# Antibody Fv variants against a YHS domain-containing protein

The target is a YHS domain-containing protein from Verrucomicrobiota.

Target sequence: MKRNTFFRGLAASIASLILASCAATAPGVKPYPSDKCIVTGNKLGSMGPPVTKVYQGQEVKFCCQPCANKFDANPEKYLSKLN

Starting Fv, numbered sequentially along each chain: VH: EVQLVQSGAEVKKPGSSVKVSCKASGGTFKDYIFSWVRQAPGQGLEWMGGIMPVLDLTNYAQKFQGRVTITADESTSTAYMELSSLRSEDTAVYYCARLYFDPDDDKKPYVSWGQGTLVTVSS VL: NFMLTQPHSVSESPGKTVTISCTRSSGSFGSNYVYWYQQRPGSAPTTVIYRGSNRPSGVPDRFSGSIDSSSNSASLTISGLKTEDEADYYCQSSDFNRFISVFGGGTKLTVL

Computed backbone of the complex, before any changes:
């Protein structure tokens, strides 16, 4: 009778989904260097919990979700503030 | 200190439009959130909508959606509210208010109010 | 959207303490998103409490604000009532993620 291994199919699908949930503090991510929203300059925390994203290996923080949405529409406009 | 000065009282016919201005002095205009709030005679305060100029972000209360337009002009430090298709029920005092947005005030934003603009809608 | 509910009126004698409630129907106030305004007849509103419990310069310390997260309500408390405190009082809260704001219906304070 066959004595072959039975490791197939199932594990690959599940593992792929788990890797998509990378956190903002992941290794190799450059920390956000300011306590101000990159879009408005507003103090982080003043409009509720800050919103955090990672863009091209750089952590960025926002005072509110509409600020994060504005960033997503034109990221390079705001990233120049970090240089 | 921020001061908000609104345009003068207006008398309008039903079906027309009104545009109220709100000029801000002091502070940095782009750091402001402006709200427009109205009060009909003997009634409470009613939020109409607001604008955050630095984001080009505008939203309106559902009741006014389609009739109200809020804009801002950074070069003159002025916010505007235009209400169209006026009815007698639109007779009210219209206020602008600067809400909550001072990057130098850690967690204690200050709110200031304009003096109000009476709009009377009558035949 | 959410609603803010206030009592229509409250009354109390000079020197006493009054509390005006403001209950949010859905969603949280958050730790710091309630404002209180005083409006005397014929005048624009003025801010007496911002961000839950802070007083602007010039507002007497007998005005205080609080938030009770368990009941999703805010309170304005005025101690040592004076006849000059007779006014309408409004609470206001926002949802900055949706960029909307809501006022309570207002409370008429009578000082008898």
């Amino acid at each position: 009778m066959k004595r072959n291994t039975f490791f197939r199919g199932l594990a690959a699908s599940i593992a792929s989904l788990i890797l998509a949930s990378c956190a903002a503090t992941a290794p190799g991510v450059k920390p956000y260097p300011s306590d101000k929203c990159i879009v408005t300059g507003n103090k982080l925390g003043s409009m509720g919990p800050p919103v955090t994203k990672v863009y091209q290996g750089q952590e960025v923080k926002f005072c509110c979700q509409p600020c994060a949405n504005k960033f997503d529409a034109n990221p390079e406009k705001y990233l120049s503030k970090l240089n | 200190e921020v001061q908000l000065v609104q345009s003068g009282a207006e008398v309008k016919k039903p079906g027309s439009s009104v545009k109220v201005s709100c000029k801000a002095s002091g502070g940095t205009f782009k750091d402001y959130i402006f709200s427009w709030v109205r009060q009909a005679p003997g009634q409470g305060l009613e939020w109409m909508g607001g604008i955050m100029p630095v984001l080009d972000l505008t939203n309106y209360a559902q009741k006014f959606q389609g009739r109200v337009t809020i804009t801002a002009d950074e070069s003159t430090s002025t916010a505007y509210m235009e209400l169209s298709s006026l009815r007698s029920e639109d007779t009210a005092v219209y206020y602008c208010a600067r809400l909550y947005f001072d990057p130098d005030d850690d967690k204690k934003p200050y709110v200031s109010w304009g003096q109000g603009t009476l709009v009377t809608v009558s035949s | 959207n959410f609603m803010l509910t206030q009592p229509h009126s409250v009354s109390e004698s000079p020197g006493k303490t009054v509390t005006i409630s403001c209950t949010r129907s859905s969603g949280s106030f958050g730790s710091n998103y309630v404002y209180w305004y005083q409006q005397r007849p014929g005048s624009a509103p003025t801010t007496v409490i911002y961000r839950g419990s802070n007083r602007p310069s010039g507002v007497p310390d007998r005005f205080s604000g609080s938030i009770d997260s368990s009941s999703n309500s805010a309170s304005l408390t005025i101690s040592g009532l004076k006849t000059e405190d007779e006014a309408d009082y409004y609470c206001q809260s926002s949802d900055f993620n949706r960029f909307i704001s809501v006022f309570g219906g207002g409370t008429k304070l009578t000082v008898l």

All structures, and every gain, loss or tie described here, are computed rather than measured.

## Variant 1: heavy-chain L57D

The first swap puts aspartate in place of heavy-chain L57 in CDR-H2, whose contacts are unknown because the starting Fv cannot be placed reliably on the target. Checked in silico, L57D looks like a downgrade. The variant's placement is also uncertain, so contacts offer no explanation. The starting design remains the current lead.

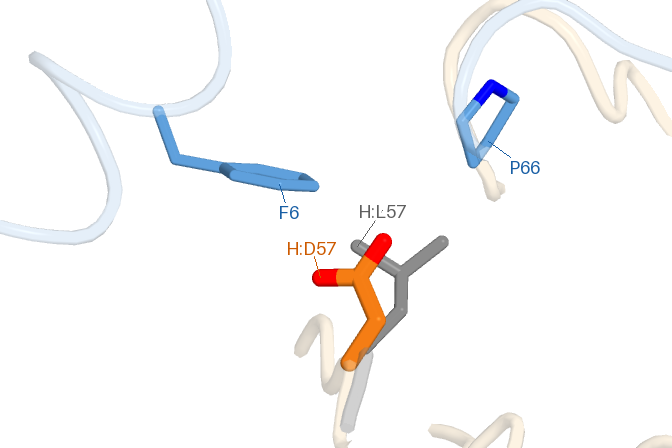
Heavy-chain L57D, with the old binder laid onto the new pose, the old side chain gray, the new one orange, and target F6 and P66 blue. In every panel, a dashed line is a polar contact in that particular model; the discussion ignores those that don't recur across predictions.

## Variant 2: heavy-chain K107E

This swap reverses the charge of heavy-chain K107 in CDR-H3, whose partners are likewise unknown. When K107E is modeled, the complex is essentially unaffected. No dependable binding geometry emerges, and lysine stays.

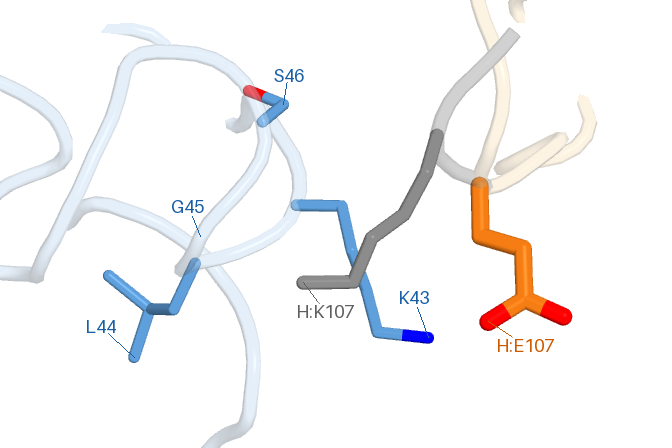
Heavy-chain K107E with target K43, L44, G45 and S46.

## Variant 3: heavy-chain F101V

Heavy-chain F101, another CDR-H3 residue without assignable contacts, becomes valine. The predicted effect on binding is an improvement. The Fv now takes a well-defined position, with V101 resting against target N42. The smaller side chain may fit where an aromatic ring cannot. This variant becomes the current lead.

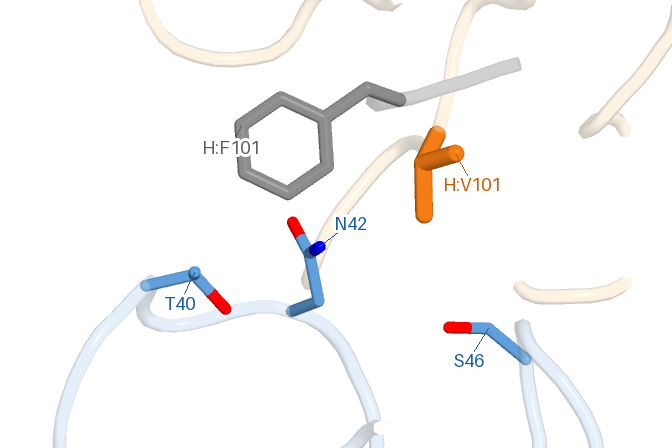
Heavy-chain F101V with target T40, N42 and S46.

## Variant 4: light-chain F96N

Light-chain F96 in CDR-L3 lies against target M47 and is swapped for asparagine. In silico, F96N looks like a major downgrade, and the Fv no longer docks convincingly. A small polar amide is probably a poor substitute for a ring beside a hydrophobic methionine. F96 is retained.

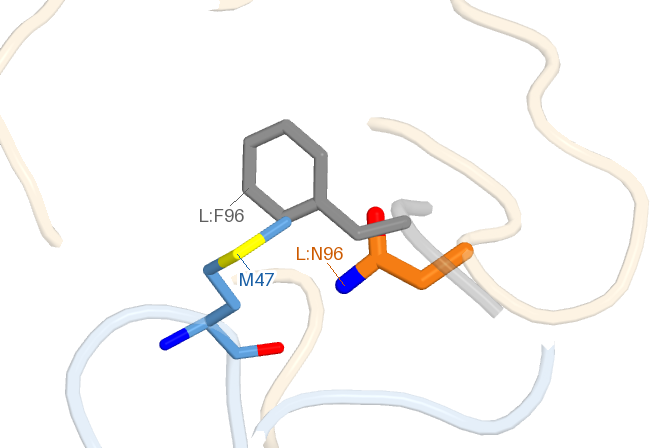
Light-chain F96N laid onto the earlier design's pose, with target M47.

## Variant 5: heavy-chain L57F

In the current lead, heavy-chain L57 touches P66 in a target helix. When L57F is modeled, the complex is destabilized, and its geometry becomes uncertain. Since aspartate also loses here, albeit in the starting design, the site may need both leucine's nonpolar character and its moderate size. Leucine stays.

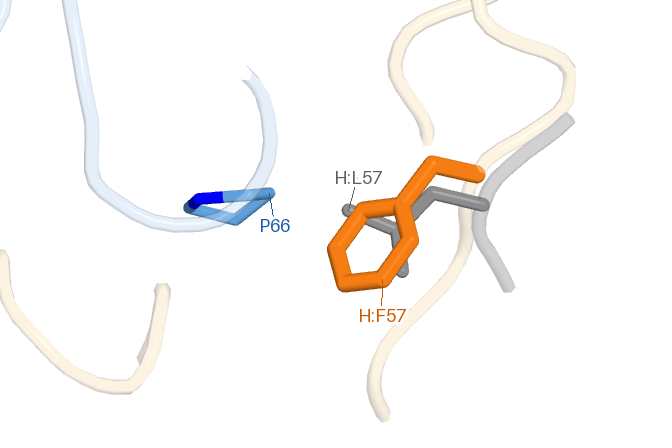
Heavy-chain L57F with target P66.

## Variant 6: heavy-chain D102G

Heavy-chain D102 in CDR-H3 has no consistent target contact, and glycine removes its side chain. Judged against the current lead, the predicted effect is a large improvement.

G102 forms a backbone-to-backbone hydrogen bond with target K43. Heavy-chain V101 trades packing on target N42 for M47, and its backbone bonds to target S46. There are apparent costs: heavy-chain L55 loses its backbone hydrogen bond to target K70, heavy-chain D104 loses its salt bridge with target K36, and heavy-chain D105 approaches the like-charged target D35. Glycine's small size and flexibility probably let the loop lie closely enough to outweigh these. D102G is carried forward.

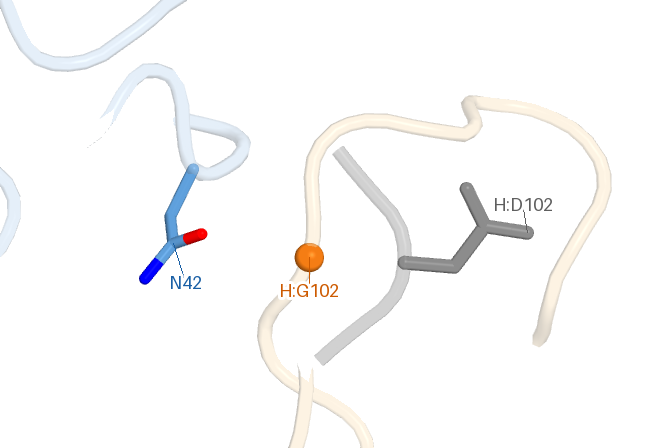
Heavy-chain D102G with target N42.

## Variant 7: heavy-chain G102S

Serine adds a small side chain to heavy-chain G102, the backbone partner of target K43. Checked computationally, G102S looks like a severe downgrade. S102 only grazes target N42 and K43. Heavy-chain V101 loses its bond to target S46 and heavy-chain I33 leaves target M47, although the bond to target K70 returns. Even a small side chain seems to disturb the loop's fit, so glycine stays.

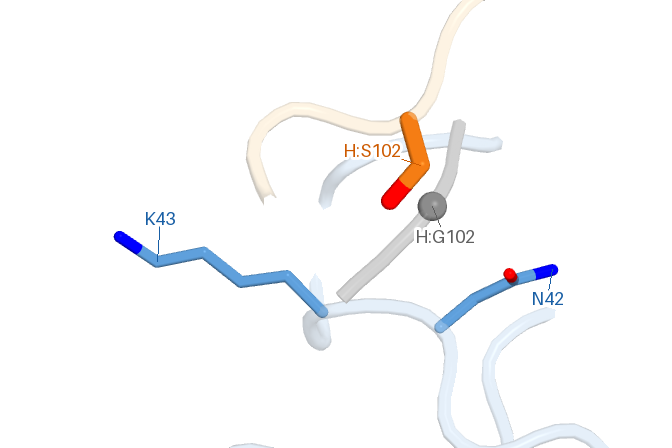
Heavy-chain G102S with target N42 and K43.

## Variant 8: heavy-chain G102E

The same glycine, paired with target K43, now becomes glutamate. When G102E is modeled, the complex is strongly destabilized. The Fv shifts, E102 meets target N42, and heavy-chain Y100 and L55 gain hydrogen bonds to target S46 and K70, respectively. However, heavy-chain I33 and V101 leave target M47, and V101 loses its backbone bond. Aspartate, serine and glutamate all trail glycine, suggesting that having a side chain matters more than its charge. The current lead stands.

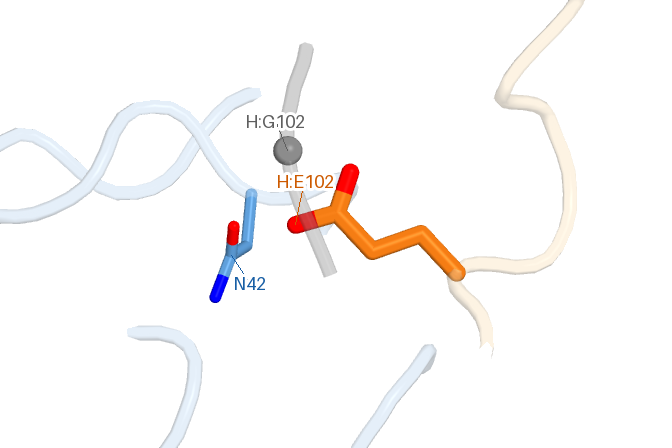
Heavy-chain G102E with target N42, the old binder laid onto the new pose.

## Variant 9: heavy-chain V54I

Heavy-chain V54 in CDR-H2 contacts target T40, and isoleucine enlarges it by one carbon. The computed effect on binding is about neutral. I54 still meets target T40, while light-chain S31 loses contact with target P49. The site appears to accept either branched side chain, and valine is kept.

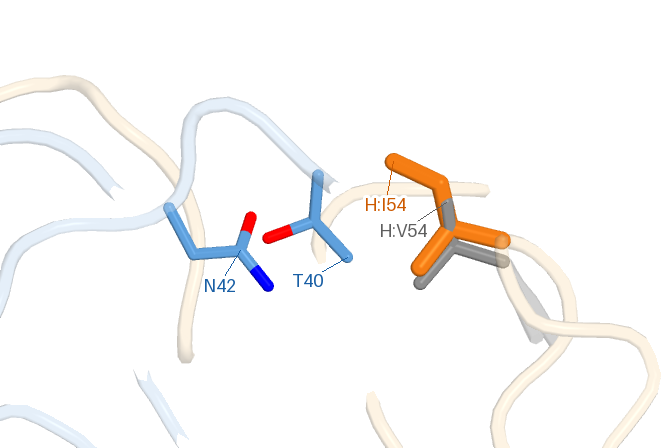
Heavy-chain V54I with target T40 and N42.

## Variant 10: heavy-chain P103T

Heavy-chain P103 in CDR-H3 rests on target K36 and is swapped for threonine. In silico, P103T looks like a large step down. T103 touches target K36 and K43, but the backbone bonds from heavy-chain V101 and G102 disappear. Proline's ring probably holds its neighbors in a bonding conformation, and the swap is dropped.

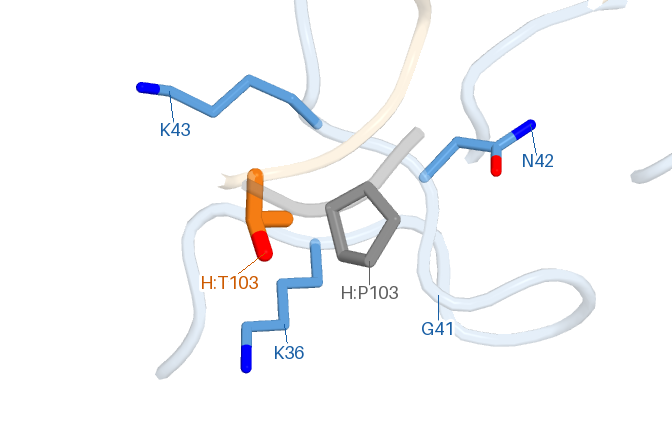
Heavy-chain P103T with target K36, G41, N42 and K43.

## Variant 11: light-chain F96I

Isoleucine replaces light-chain F96 beside target M47, keeping the position hydrophobic. When F96I is modeled, the complex is destabilized. I96 still reaches the methionine, and the penalty is smaller than with asparagine. This suggests that nonpolar contact helps and a broad aromatic face helps more. Phenylalanine stays.

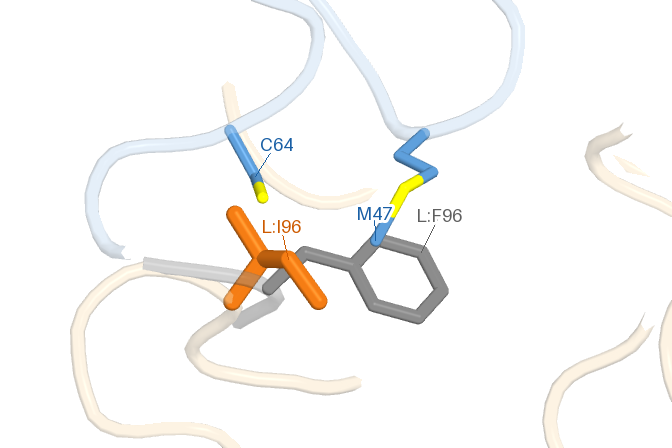
Light-chain F96I with target M47 and C64.

## Variant 12: heavy-chain P103W

Heavy-chain P103, against target K36, now becomes a bulky tryptophan. The predicted effect on binding is a large reduction. W103 keeps that contact, but heavy-chain G102 loses its bond to target K43, and heavy-chain D105 its salt bridge with target K36. Both replacements for proline break the neighboring glycine's bond, again pointing to loop shape. P103 is retained.

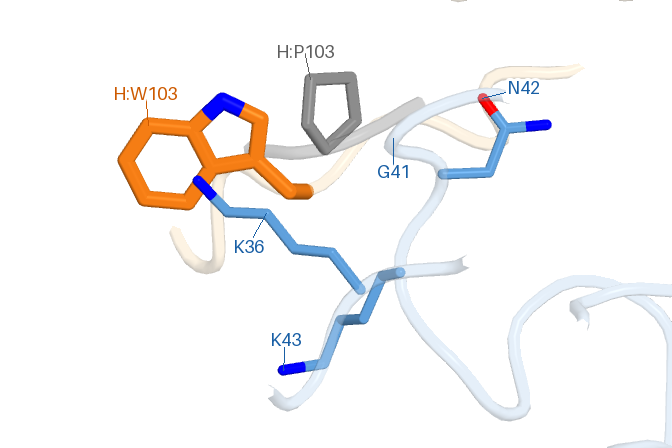
Heavy-chain P103W with target K36, G41, N42 and K43.

## Variant 13: light-chain F29I

Light-chain F29 in CDR-L1, which makes no lasting contact with the target, becomes isoleucine. Checked in silico, F29I looks like an upgrade. I29 has no regular target partner either, but light-chain Y33 replaces light-chain R51 in bonding to the backbone of target G45. Light-chain S31 leaves target P49, and heavy-chain D105 loses its salt bridge with target K36. These contacts do not clearly explain the gain, which may come indirectly from a resettled CDR-L1. F29I joins the current lead.

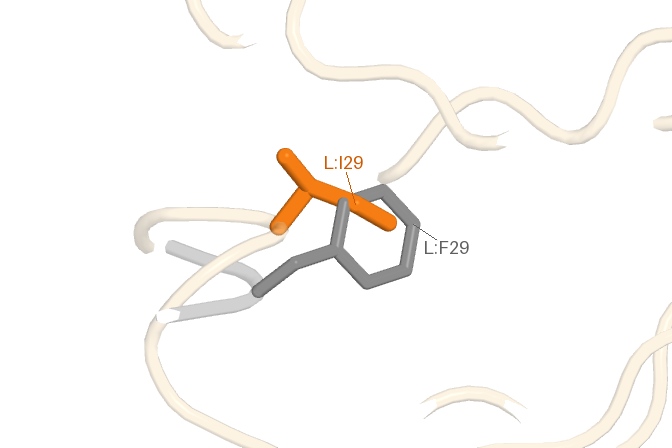
Light-chain F29I, with no target residue close enough to draw.

## Variant 14: light-chain Y33I

Light-chain Y33 in CDR-L1 hydrogen-bonds to the backbone of target G45 and covers M47 and G48. When Y33I is modeled, the complex is about as stable as before. Of those contacts, I33 keeps only M47. Heavy-chain I33 and M52 leave target M47, and heavy-chain V54 leaves target T40. Meanwhile, heavy-chain D105 packs against target N42 and hydrogen-bonds to it and to the K43 backbone. Gains and losses may cancel, and tyrosine stays.

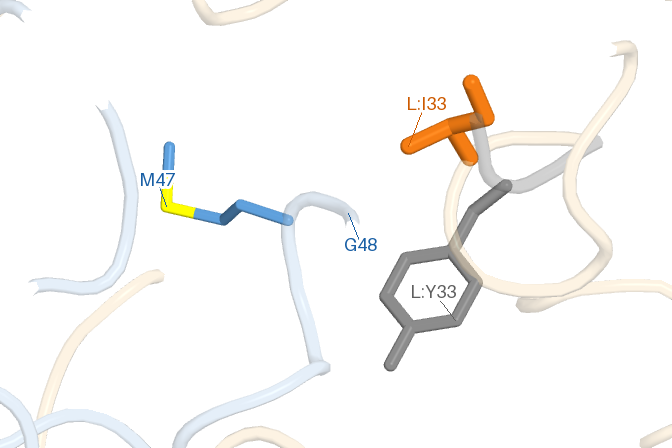
Light-chain Y33I with target M47 and G48, the old binder laid onto the new pose.

## Variant 15: heavy-chain L55I

Heavy-chain L55 in CDR-H2 nestles among target T40, P66, C67 and K70. The predicted effect of L55I, judged against the current lead, is roughly neutral. I55 gives up T40 but keeps the helix contacts, which seem sufficient. The swap is not adopted.

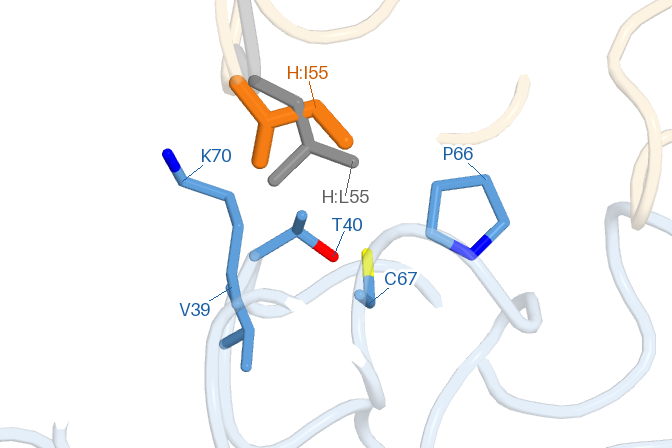
Heavy-chain L55I with target V39, T40, P66, C67 and K70, the old binder laid onto the new pose.

## Variant 16: light-chain N97Y

Light-chain N97 in CDR-L3 lies against target Q65 and hydrogen-bonds to its backbone. Checked computationally, N97Y looks like a major downgrade. Y97 keeps the packing but loses the bond, while heavy-chain D105 regains its salt bridge with target K36. The short amide probably reaches the backbone in a way the long ring cannot. Asparagine stays.

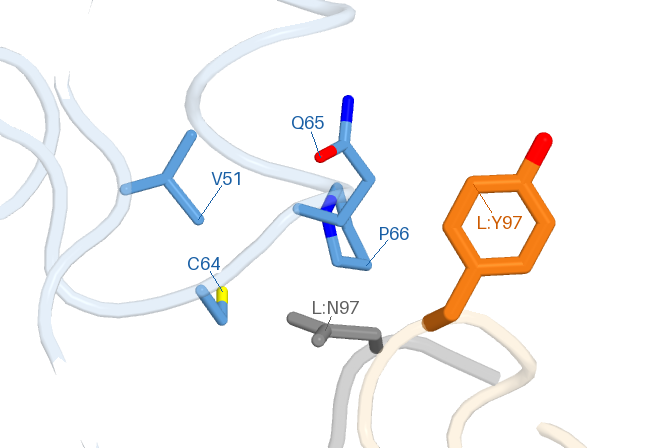
Light-chain N97Y with target V51, C64, Q65 and P66.

## What the target asks of a binder

The best design is variant 13, which carries heavy-chain F101V and D102G and light-chain F29I. It is predicted to bind far better than the starting Fv, with a confidently modeled interface.

Final sequence: VH: EVQLVQSGAEVKKPGSSVKVSCKASGGTFKDYIFSWVRQAPGQGLEWMGGIMPVLDLTNYAQKFQGRVTITADESTSTAYMELSSLRSEDTAVYYCARLYVGPDDDKKPYVSWGQGTLVTVSS VL: NFMLTQPHSVSESPGKTVTISCTRSSGSIGSNYVYWYQQRPGSAPTTVIYRGSNRPSGVPDRFSGSIDSSSNSASLTISGLKTEDEADYYCQSSDFNRFISVFGGGTKLTVL

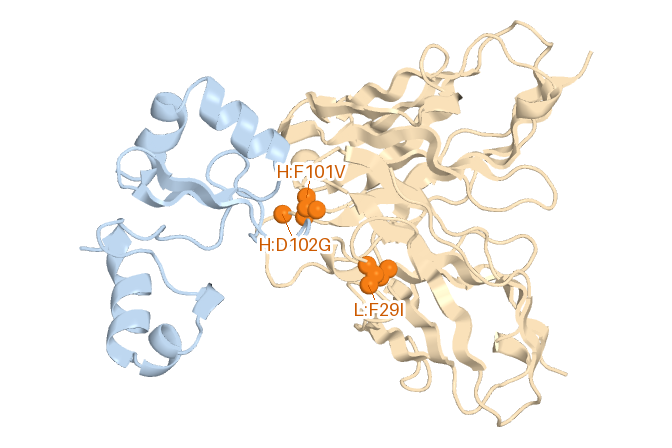
The whole final complex, with the target pale blue, the binder pale orange and side chains that differ from the start as orange spheres.

The predictions favor a CDR-H3 that binds through its backbone. That means a compact valine at heavy-chain 101 bonding to target S46, glycine at 102 pairing with target K43, and proline at 103 against target K36. In the final model, heavy-chain D105 adds a salt bridge with target K43.

They also favor a hydrophobic enclosure for target M47, built from heavy-chain I33, M52 and V101 and light-chain Y33 and F96, with the ring mattering at 96 but replaceable at light-chain 33. Along target T40 and the helix, aliphatic heavy-chain residues fit: valine or isoleucine at 54, leucine or isoleucine at 55, and leucine at 57. Light-chain N97 supplies a short polar group for the backbone of target Q65, and away from the interface isoleucine is preferred to phenylalanine at light-chain 29.

The predictions argue against phenylalanine at heavy-chain 101, a side chain at 102, replacing proline at 103, and aspartate or phenylalanine at 57. On the light chain, they disfavor removing the ring at 96 or adding one at 97.